Researcher: The target is bacterioferritin-associated ferredoxin from Gammaproteobacteria: MFVCICNGVTDTQIRSAVEEGIVSSYKSLTKTLDVGTCCGKCKSCAKDILREAVQDNSYQQSFSNGLVLASYPA

The starting antibody Fv, numbered sequentially along its heavy (HC) and light (LC) chains, is: VH: QVQLVQSGAEVKKPGASVKVSCKASGYNSDRGSTHWVRQAPGQGLEWMGRIARDPGLDKYAPRLQDRVTMTRDTSTSTVYMELSSLRSEDTAVYYCARYHYGFYLYWGQGTTVTVSS VL: DVVMTQSPLSLPVTLGQPASISCKSSQSLTDEDGRRDLNWFQQRPGQSPRRLIYWASRRDSGVPDRFSGSGSGTDFTLKISRVEAEDVGVYYCMQTVGNFWTFGQGTRLEIK

Predicted structure:
Amino acid sequence: MFVCICNGVTDTQIRSAVEEGIVSSYKSLTKTLDVGTCCGKCKSCAKDILREAVQDNSYQQSFSNGLVLASYPA
Amino acid sequence: QVQLVQSGAEVKKPGASVKVSCKASGYNSDRGSTHWVRQAPGQGLEWMGRIARDPGLDKYAPRLQDRVTMTRDTSTSTVYMELSSLRSEDTAVYYCARYHYGFYLYWGQGTTVTVSS
Amino acid sequence: DVVMTQSPLSLPVTLGQPASISCKSSQSLTDEDGRRDLNWFQQRPGQSPRRLIYWASRRDSGVPDRFSGSGSGTDFTLKISRVEAEDVGVYYCMQTVGNFWTFGQGTRLEIK
Repeated sequence: MFVCICNGVTDTQIRSAVEEGIVSSYKSLTKTLDVGTCCGKCKSCAKDILREAVQDNSYQQSFSNGLVLASYPA
Repeated sequence: QVQLVQSGAEVKKPGASVKVSCKASGYNSDRGSTHWVRQAPGQGLEWMGRIARDPGLDKYAPRLQDRVTMTRDTSTSTVYMELSSLRSEDTAVYYCARYHYGFYLYWGQGTTVTVSS
Repeated sequence: DVVMTQSPLSLPVTLGQPASISCKSSQSLTDEDGRRDLNWFQQRPGQSPRRLIYWASRRDSGVPDRFSGSGSGTDFTLKISRVEAEDVGVYYCMQTVGNFWTFGQGTRLEIK
């Protein structure tokens, strides 16, 4: 689904950039995929998707490192 | 654990091309991207670019983008960096690195490329 | 483009004493949610670089706790609380905010 219609950026593209480890901040996302560089209306939605994707990577890292998942800070 | 093994040293003349390989062995996640960084003798680190799973996320350093090409062969878990129109200032150690922002950064052993008349 | 400037470029330190390396960027590396896209690397003589710090202050796996990172915006610092002989090498900061990586010039740490 499109998150930034102006620049044609989808939620899948944002998730892919985070999953591949290229971006982890909104500032980096805007420079890498041109999110929010045209009109800025997509900022809140893009930040939510970014935050969720970064959190998903953190959970997967915790699984790989063993028994600390239950104590993982928010 | 990922190990990155690079191809051997190269000696080239000005105007030629070089293609350096970087093979991942051991555990190989498709998360993360492969970056190339070079270091001239006695100098600092210079980023050359990255190749990602999604080609839309590939990026070359602007200084080099007209001479560098990065490709990959997923069947062999190998990434290639080719630099054309070589000059003496391209003499350097060339490193590949597997990178994910918060999880890991693994480096290859480096490949020495010498460009001399 | 983001320019990264390190100081000092040469850092002789007495064994067991603290060391501090500064890195300044031409643009803010801190986003509005506080994420700081700044890394620190160590390159021992004859070796590949290795990451010490990511997100300005998080130590990478296996990095001793005598290494710490701090800073925000455009000013960042790497500290070694007590320098050991194996800490000899060149230290680089590196930004990942932009669509490119940019390294500082490097700081050569040596025991005097």

Modeller: All structures, and all gains or losses in binding, are computed rather than measured.

Researcher: What does HC R50G do?

Modeller: It comes out far behind in the prediction. HC R50 in CDR-H2 rests against target I22, and with glycine no reliable pose emerges. The long arginine stem probably provides nonpolar cover that glycine cannot.

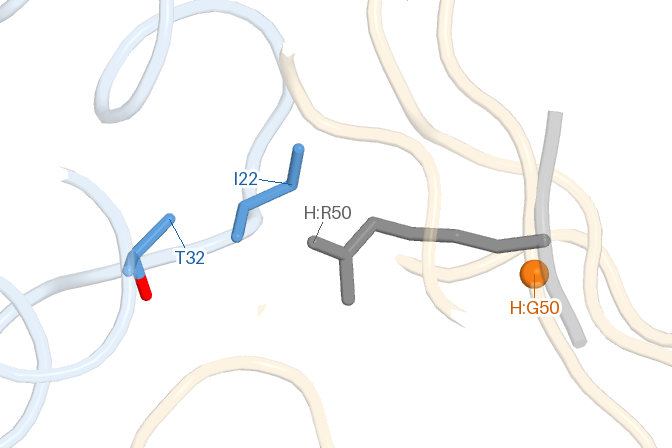
HC R50G near target I22 and T32, with the old side chain gray, the new residue orange and the target's residues blue. Each close-up shows one of several predicted models, with close polar atoms joined by dashes; a bond that most other predictions lack is treated as absent in the text.

Researcher: And LC W55N?

Modeller: That falls behind. The CDR-L2 tryptophan hydrogen-bonds to target S24, while the variant's placement is uncertain. Asparagine can also donate a hydrogen bond, so the ring's reach or bulk may be what matters.

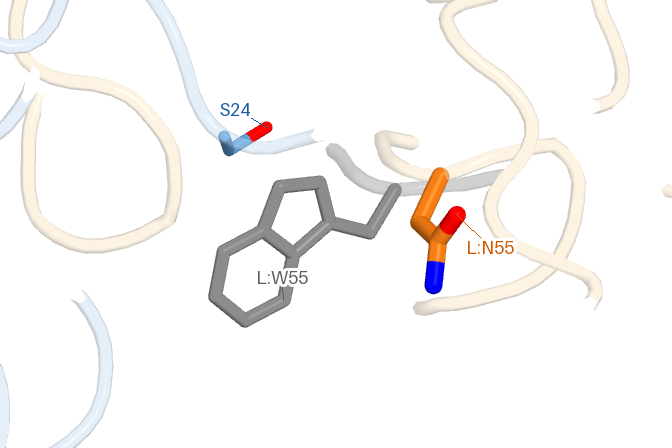
LC W55N beside target S24.

Researcher: How does LC D37S fare?

Modeller: The prediction puts it behind the parent sequence. LC D37 in CDR-L1 hydrogen-bonds to target S25. Serine is shorter and uncharged and may miss that partner, though there is no dependable pose to confirm it.

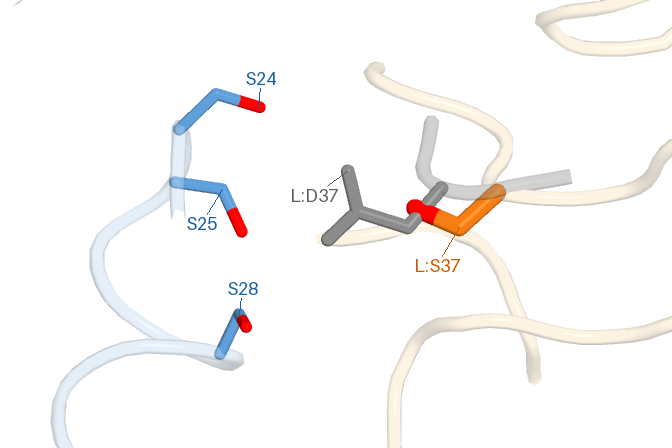
LC D37S with target S24, S25 and S28.

Researcher: What about HC S33F/F103Q with LC D31Q?

Modeller: This trial comes out far behind, with no trustworthy pose. In the parent sequence, HC S33 touches target I22, HC F103 lies against target N57 and Q61, and LC D31 meets target S25 and hydrogen-bonds to the Y26 backbone. The larger residues at HC 33 and LC 31 could crowd the target's loop, but no substitution can be blamed individually.

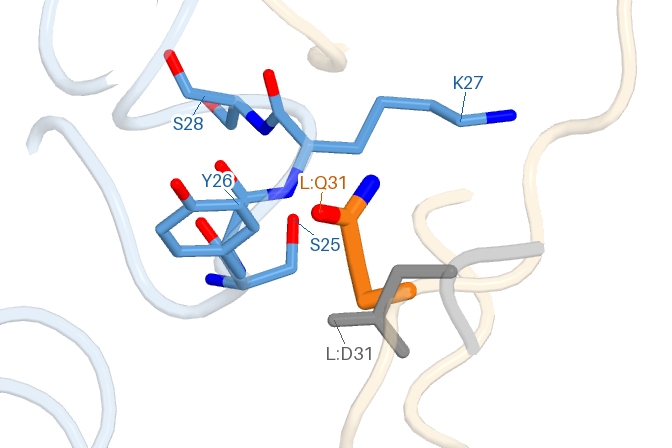
LC D31Q, laid onto the parent's pose, with target S25, Y26, K27 and S28.

Researcher: What happens with LC V97S/G98D?

Modeller: The pair comes out ahead in the prediction and becomes the parent sequence. In CDR-L3, S97 keeps valine's contact with target K27 but loses K31 and the backbone hydrogen bond to S28. LC 98 only grazes target K31, before and after. The pose shifts: HC S33 and G102 gain hydrogen bonds to the backbone of target E20 and E19 respectively, while HC R31 and H100 lose contacts. The benefit may come from that repositioning, and neither substitution is isolated.

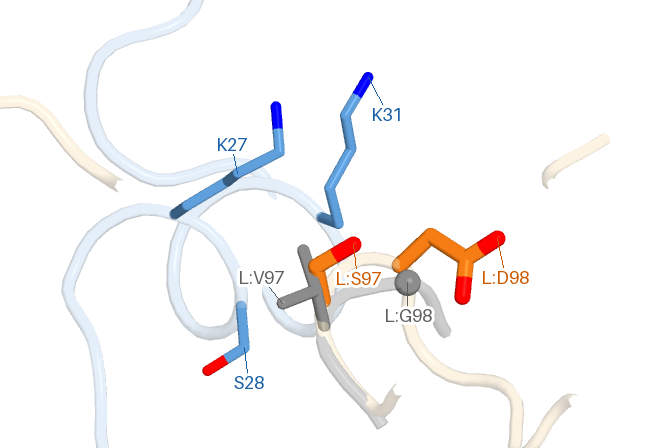
LC V97S/G98D with target K27, S28 and K31.

Researcher: And HC Y99H with LC D31W?

Modeller: They land far behind, and the complex cannot be modelled with confidence. HC Y99 in the parent sits against target G21, while LC D31 bonds to the backbone of target Y26 and touches K27. Tryptophan cannot accept a hydrogen bond as aspartate does, which may explain the drop, although the histidine could contribute.

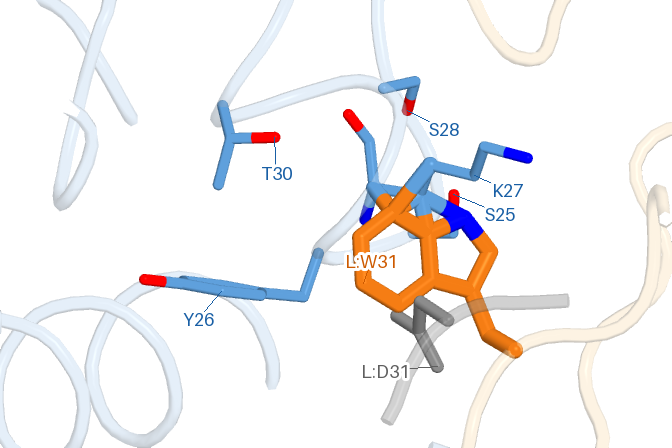
LC D31W with target S25, Y26, K27, S28 and T30.

Researcher: What does HC R31K do?

Modeller: It comes out about level, so arginine stays. In CDR-H1, arginine only brushes target E19 and E20, whereas lysine lies against E19 and hydrogen-bonds to Q60. As the pose shifts, HC H100 gains contacts while HC Y99, HC G102 and LC D31 lose some, plausibly an even trade.

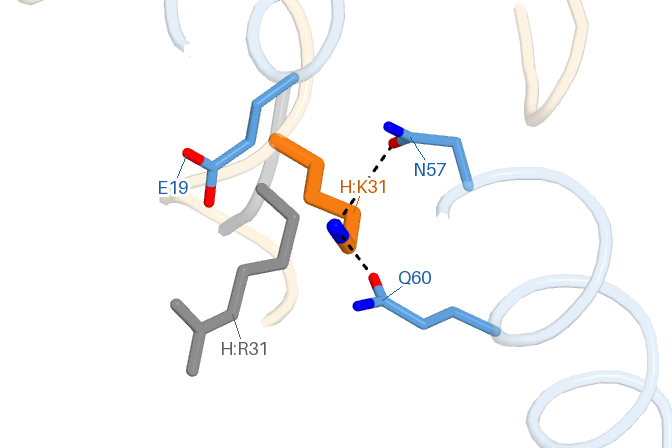
HC R31K with target E19, N57 and Q60.

Researcher: How about HC Y99S?

Modeller: The prediction places it ahead, and it is carried forward. This CDR-H3 serine keeps tyrosine's contact with target G21 and adds a hydrogen bond to the E20 backbone. HC S33 switches from the backbone of target E20 to its side chain, and HC G102 releases target E19. A compact hydroxyl side chain seems to fit better where the target's helix turns into a loop.

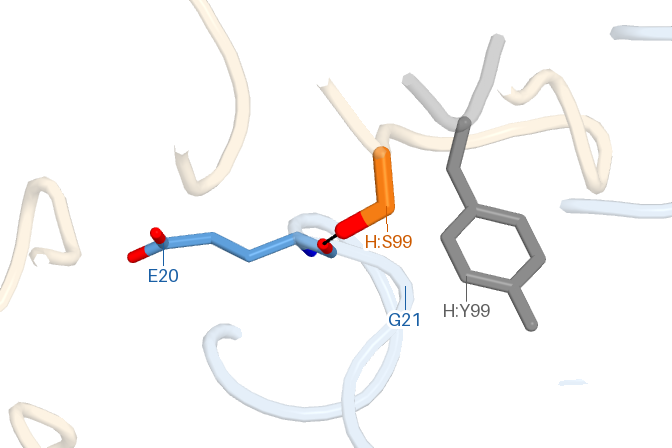
HC Y99S with target E20 and G21.

Researcher: And HC F103Q by itself?

Modeller: It roughly ties with the parent sequence and is not kept. Phenylalanine rests on target N57 and S58, while glutamine finds no lasting partner. New contacts elsewhere, such as HC H100 against target E19, may compensate.

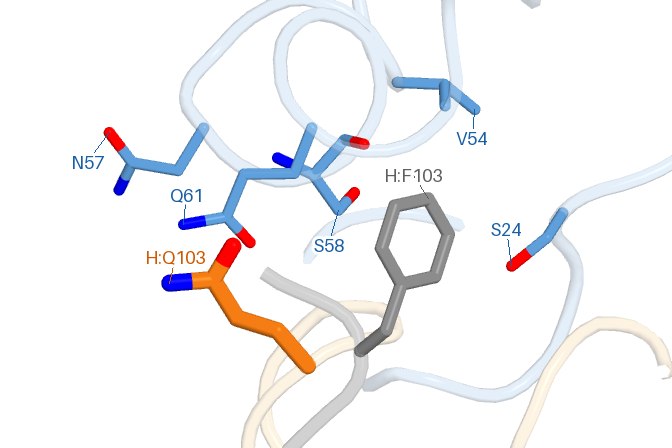
HC F103Q with target S24, V54, N57, S58 and Q61.

Researcher: What of HC A52P with LC S97L/N99D?

Modeller: That comes out far behind. HC 52 skims target E20 and I22 either way, LC L97 adds target S28 to its K27 contact, and LC D99 stays against target T32 and adds a hydrogen bond. HC S33 and R53 lose some contact with target E20, but the contacts do not explain so large a drop.

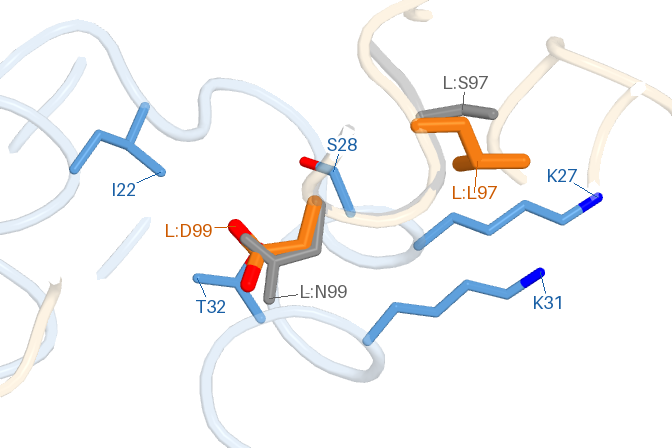
LC S97L/N99D with target I22, K27, S28, K31 and T32.

Researcher: And HC G102P/F103E with LC S97L?

Modeller: Predicted binding is about unchanged, so the parent sequence stands. HC G102's backbone hydrogen bonds to target N57 and Q61 give way to proline contact with S24. HC E103 bonds to target N57 and touches Q61, replacing the ring's packing, and LC L97 again reaches target K27 and S28. Gains and losses appear to cancel, and leucine is tolerated in this combination.

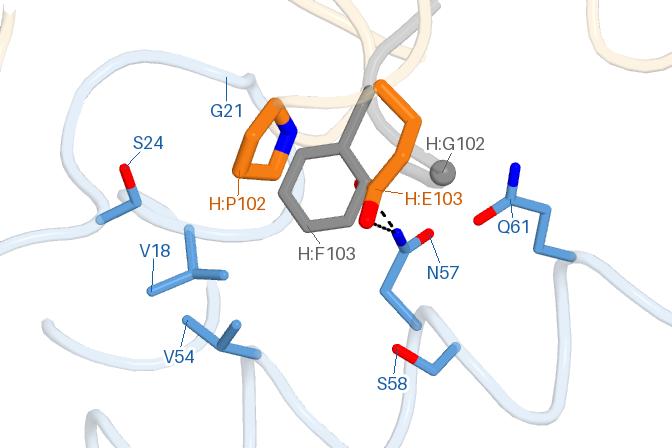
HC G102P/F103E with target V18, G21, S24, V54, N57, S58 and Q61.

Researcher: What about HC H100G/Y101P with LC S97V?

Modeller: This set comes out ahead in the prediction and is the new parent sequence. HC 100 has only marginal contact as either residue. HC P101 stays against target E19 but gives up tyrosine's backbone bond there and its Q60 contact. The restored LC V97 touches target K27, as serine does. Nearby, HC G102 gains a backbone-to-backbone bond with target N57, and HC F103 gains packing against target V18 and S24. Glycine and proline may reshape CDR-H3 to seat that ring, though the substitutions' effects cannot be separated.

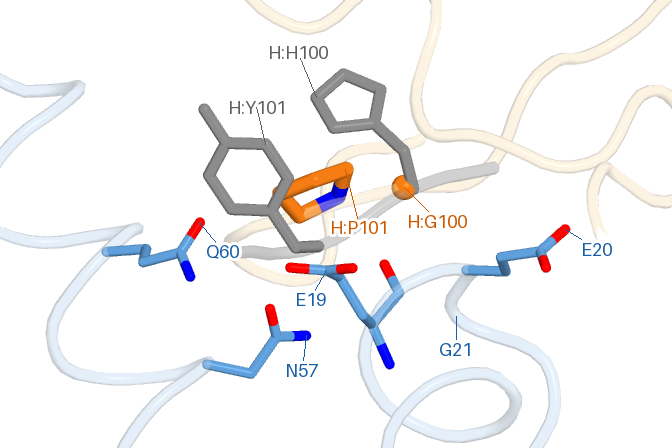
HC H100G/Y101P with target E19, E20, G21, N57 and Q60.

Researcher: How does HC G102P/F103E do on this parent?

Modeller: Here it falls behind. Proline lacks an amide hydrogen, loses glycine's backbone bonds to target N57 and scarcely reaches S58. Glutamate hydrogen-bonds to target S24 but forfeits the ring's packing against V18, S24, V54, N57 and S58. The reshaped loop probably has more to lose, although the earlier trial also includes LC S97L.

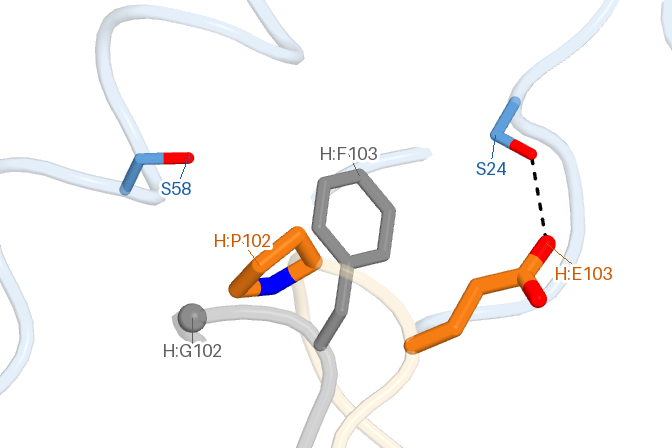
HC G102P/F103E with target S24 and S58, the old binder laid onto the new pose.

Researcher: And LC R35V?

Modeller: It comes out neither ahead nor behind, and arginine is retained. Both residues lie against target S25, suggesting that this contact needs neither length nor positive charge.

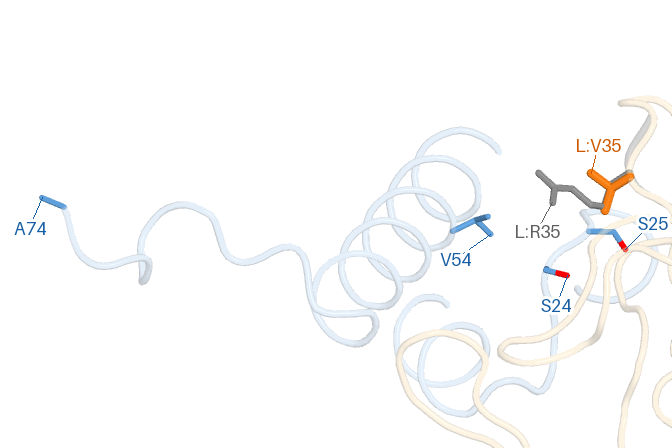
LC R35V with target S24, S25, V54 and A74.

Researcher: What does HC R31W with LC D33I do?

Modeller: In the prediction it comes out behind. HC R31 now forms a salt bridge with target E19, as LC D33 does with target K47. Tryptophan instead touches target E19 and Q60 and bonds to the E19 backbone, while isoleucine meets target Y26 and K47. The added packing apparently does not repay the lost charge pairing, but either substitution could be responsible.

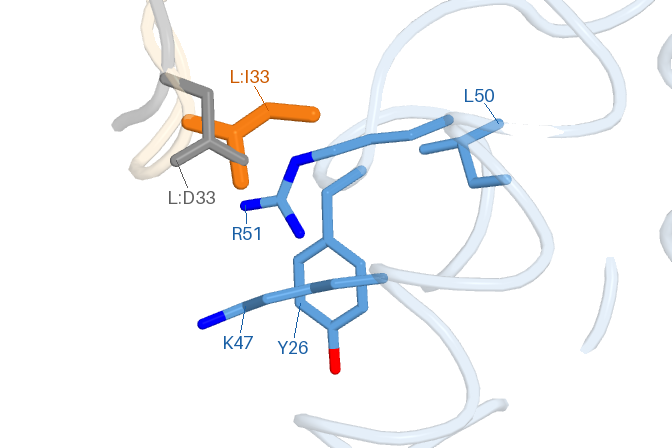
LC D33I with target Y26, K47, L50 and R51.

Researcher: Which design is best overall?

Modeller: The one carrying HC Y99S/H100G/Y101P and LC G98D, far ahead of the start in the prediction and with a confidently modelled interface: VH: QVQLVQSGAEVKKPGASVKVSCKASGYNSDRGSTHWVRQAPGQGLEWMGRIARDPGLDKYAPRLQDRVTMTRDTSTSTVYMELSSLRSEDTAVYYCARSGPGFYLYWGQGTTVTVSS VL: DVVMTQSPLSLPVTLGQPASISCKSSQSLTDEDGRRDLNWFQQRPGQSPRRLIYWASRRDSGVPDRFSGSGSGTDFTLKISRVEAEDVGVYYCMQTVDNFWTFGQGTRLEIK

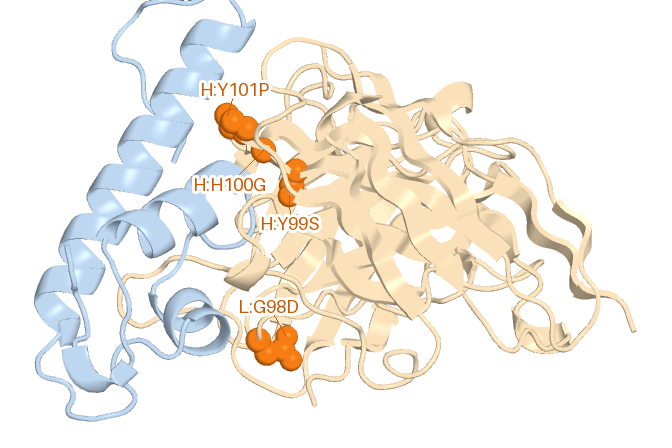
The final complex, with the target pale blue, the binder pale orange and side chains that differ from the start as orange spheres.

Researcher: What does this target want from a binder?

Modeller: The predictions favor a close fit around the target's G21 to S25 loop. Single substitutions support a long side chain at HC 50 against target I22, tryptophan at LC 55 by target S24, aspartate at LC 37 for target S25, and a small hydroxyl at HC 99 for target E20.

Combined substitutions suggest, less firmly, glycine, proline, glycine and phenylalanine at HC 100 to 103, placing the ring by target V18 and V54. They also favor aspartate at LC 31 and complementary charges: HC R31 for target E19 and LC D33 for target K47. LC E32 pairs with target K43 and K47 but is untested, while LC 35 tolerates valine.

The changes to avoid are shrinking HC 50, LC 55 or LC 37, and probably adding bulk at LC 31, trading salt bridges for hydrophobic contact, or introducing HC G102P/F103E once the ring is seated.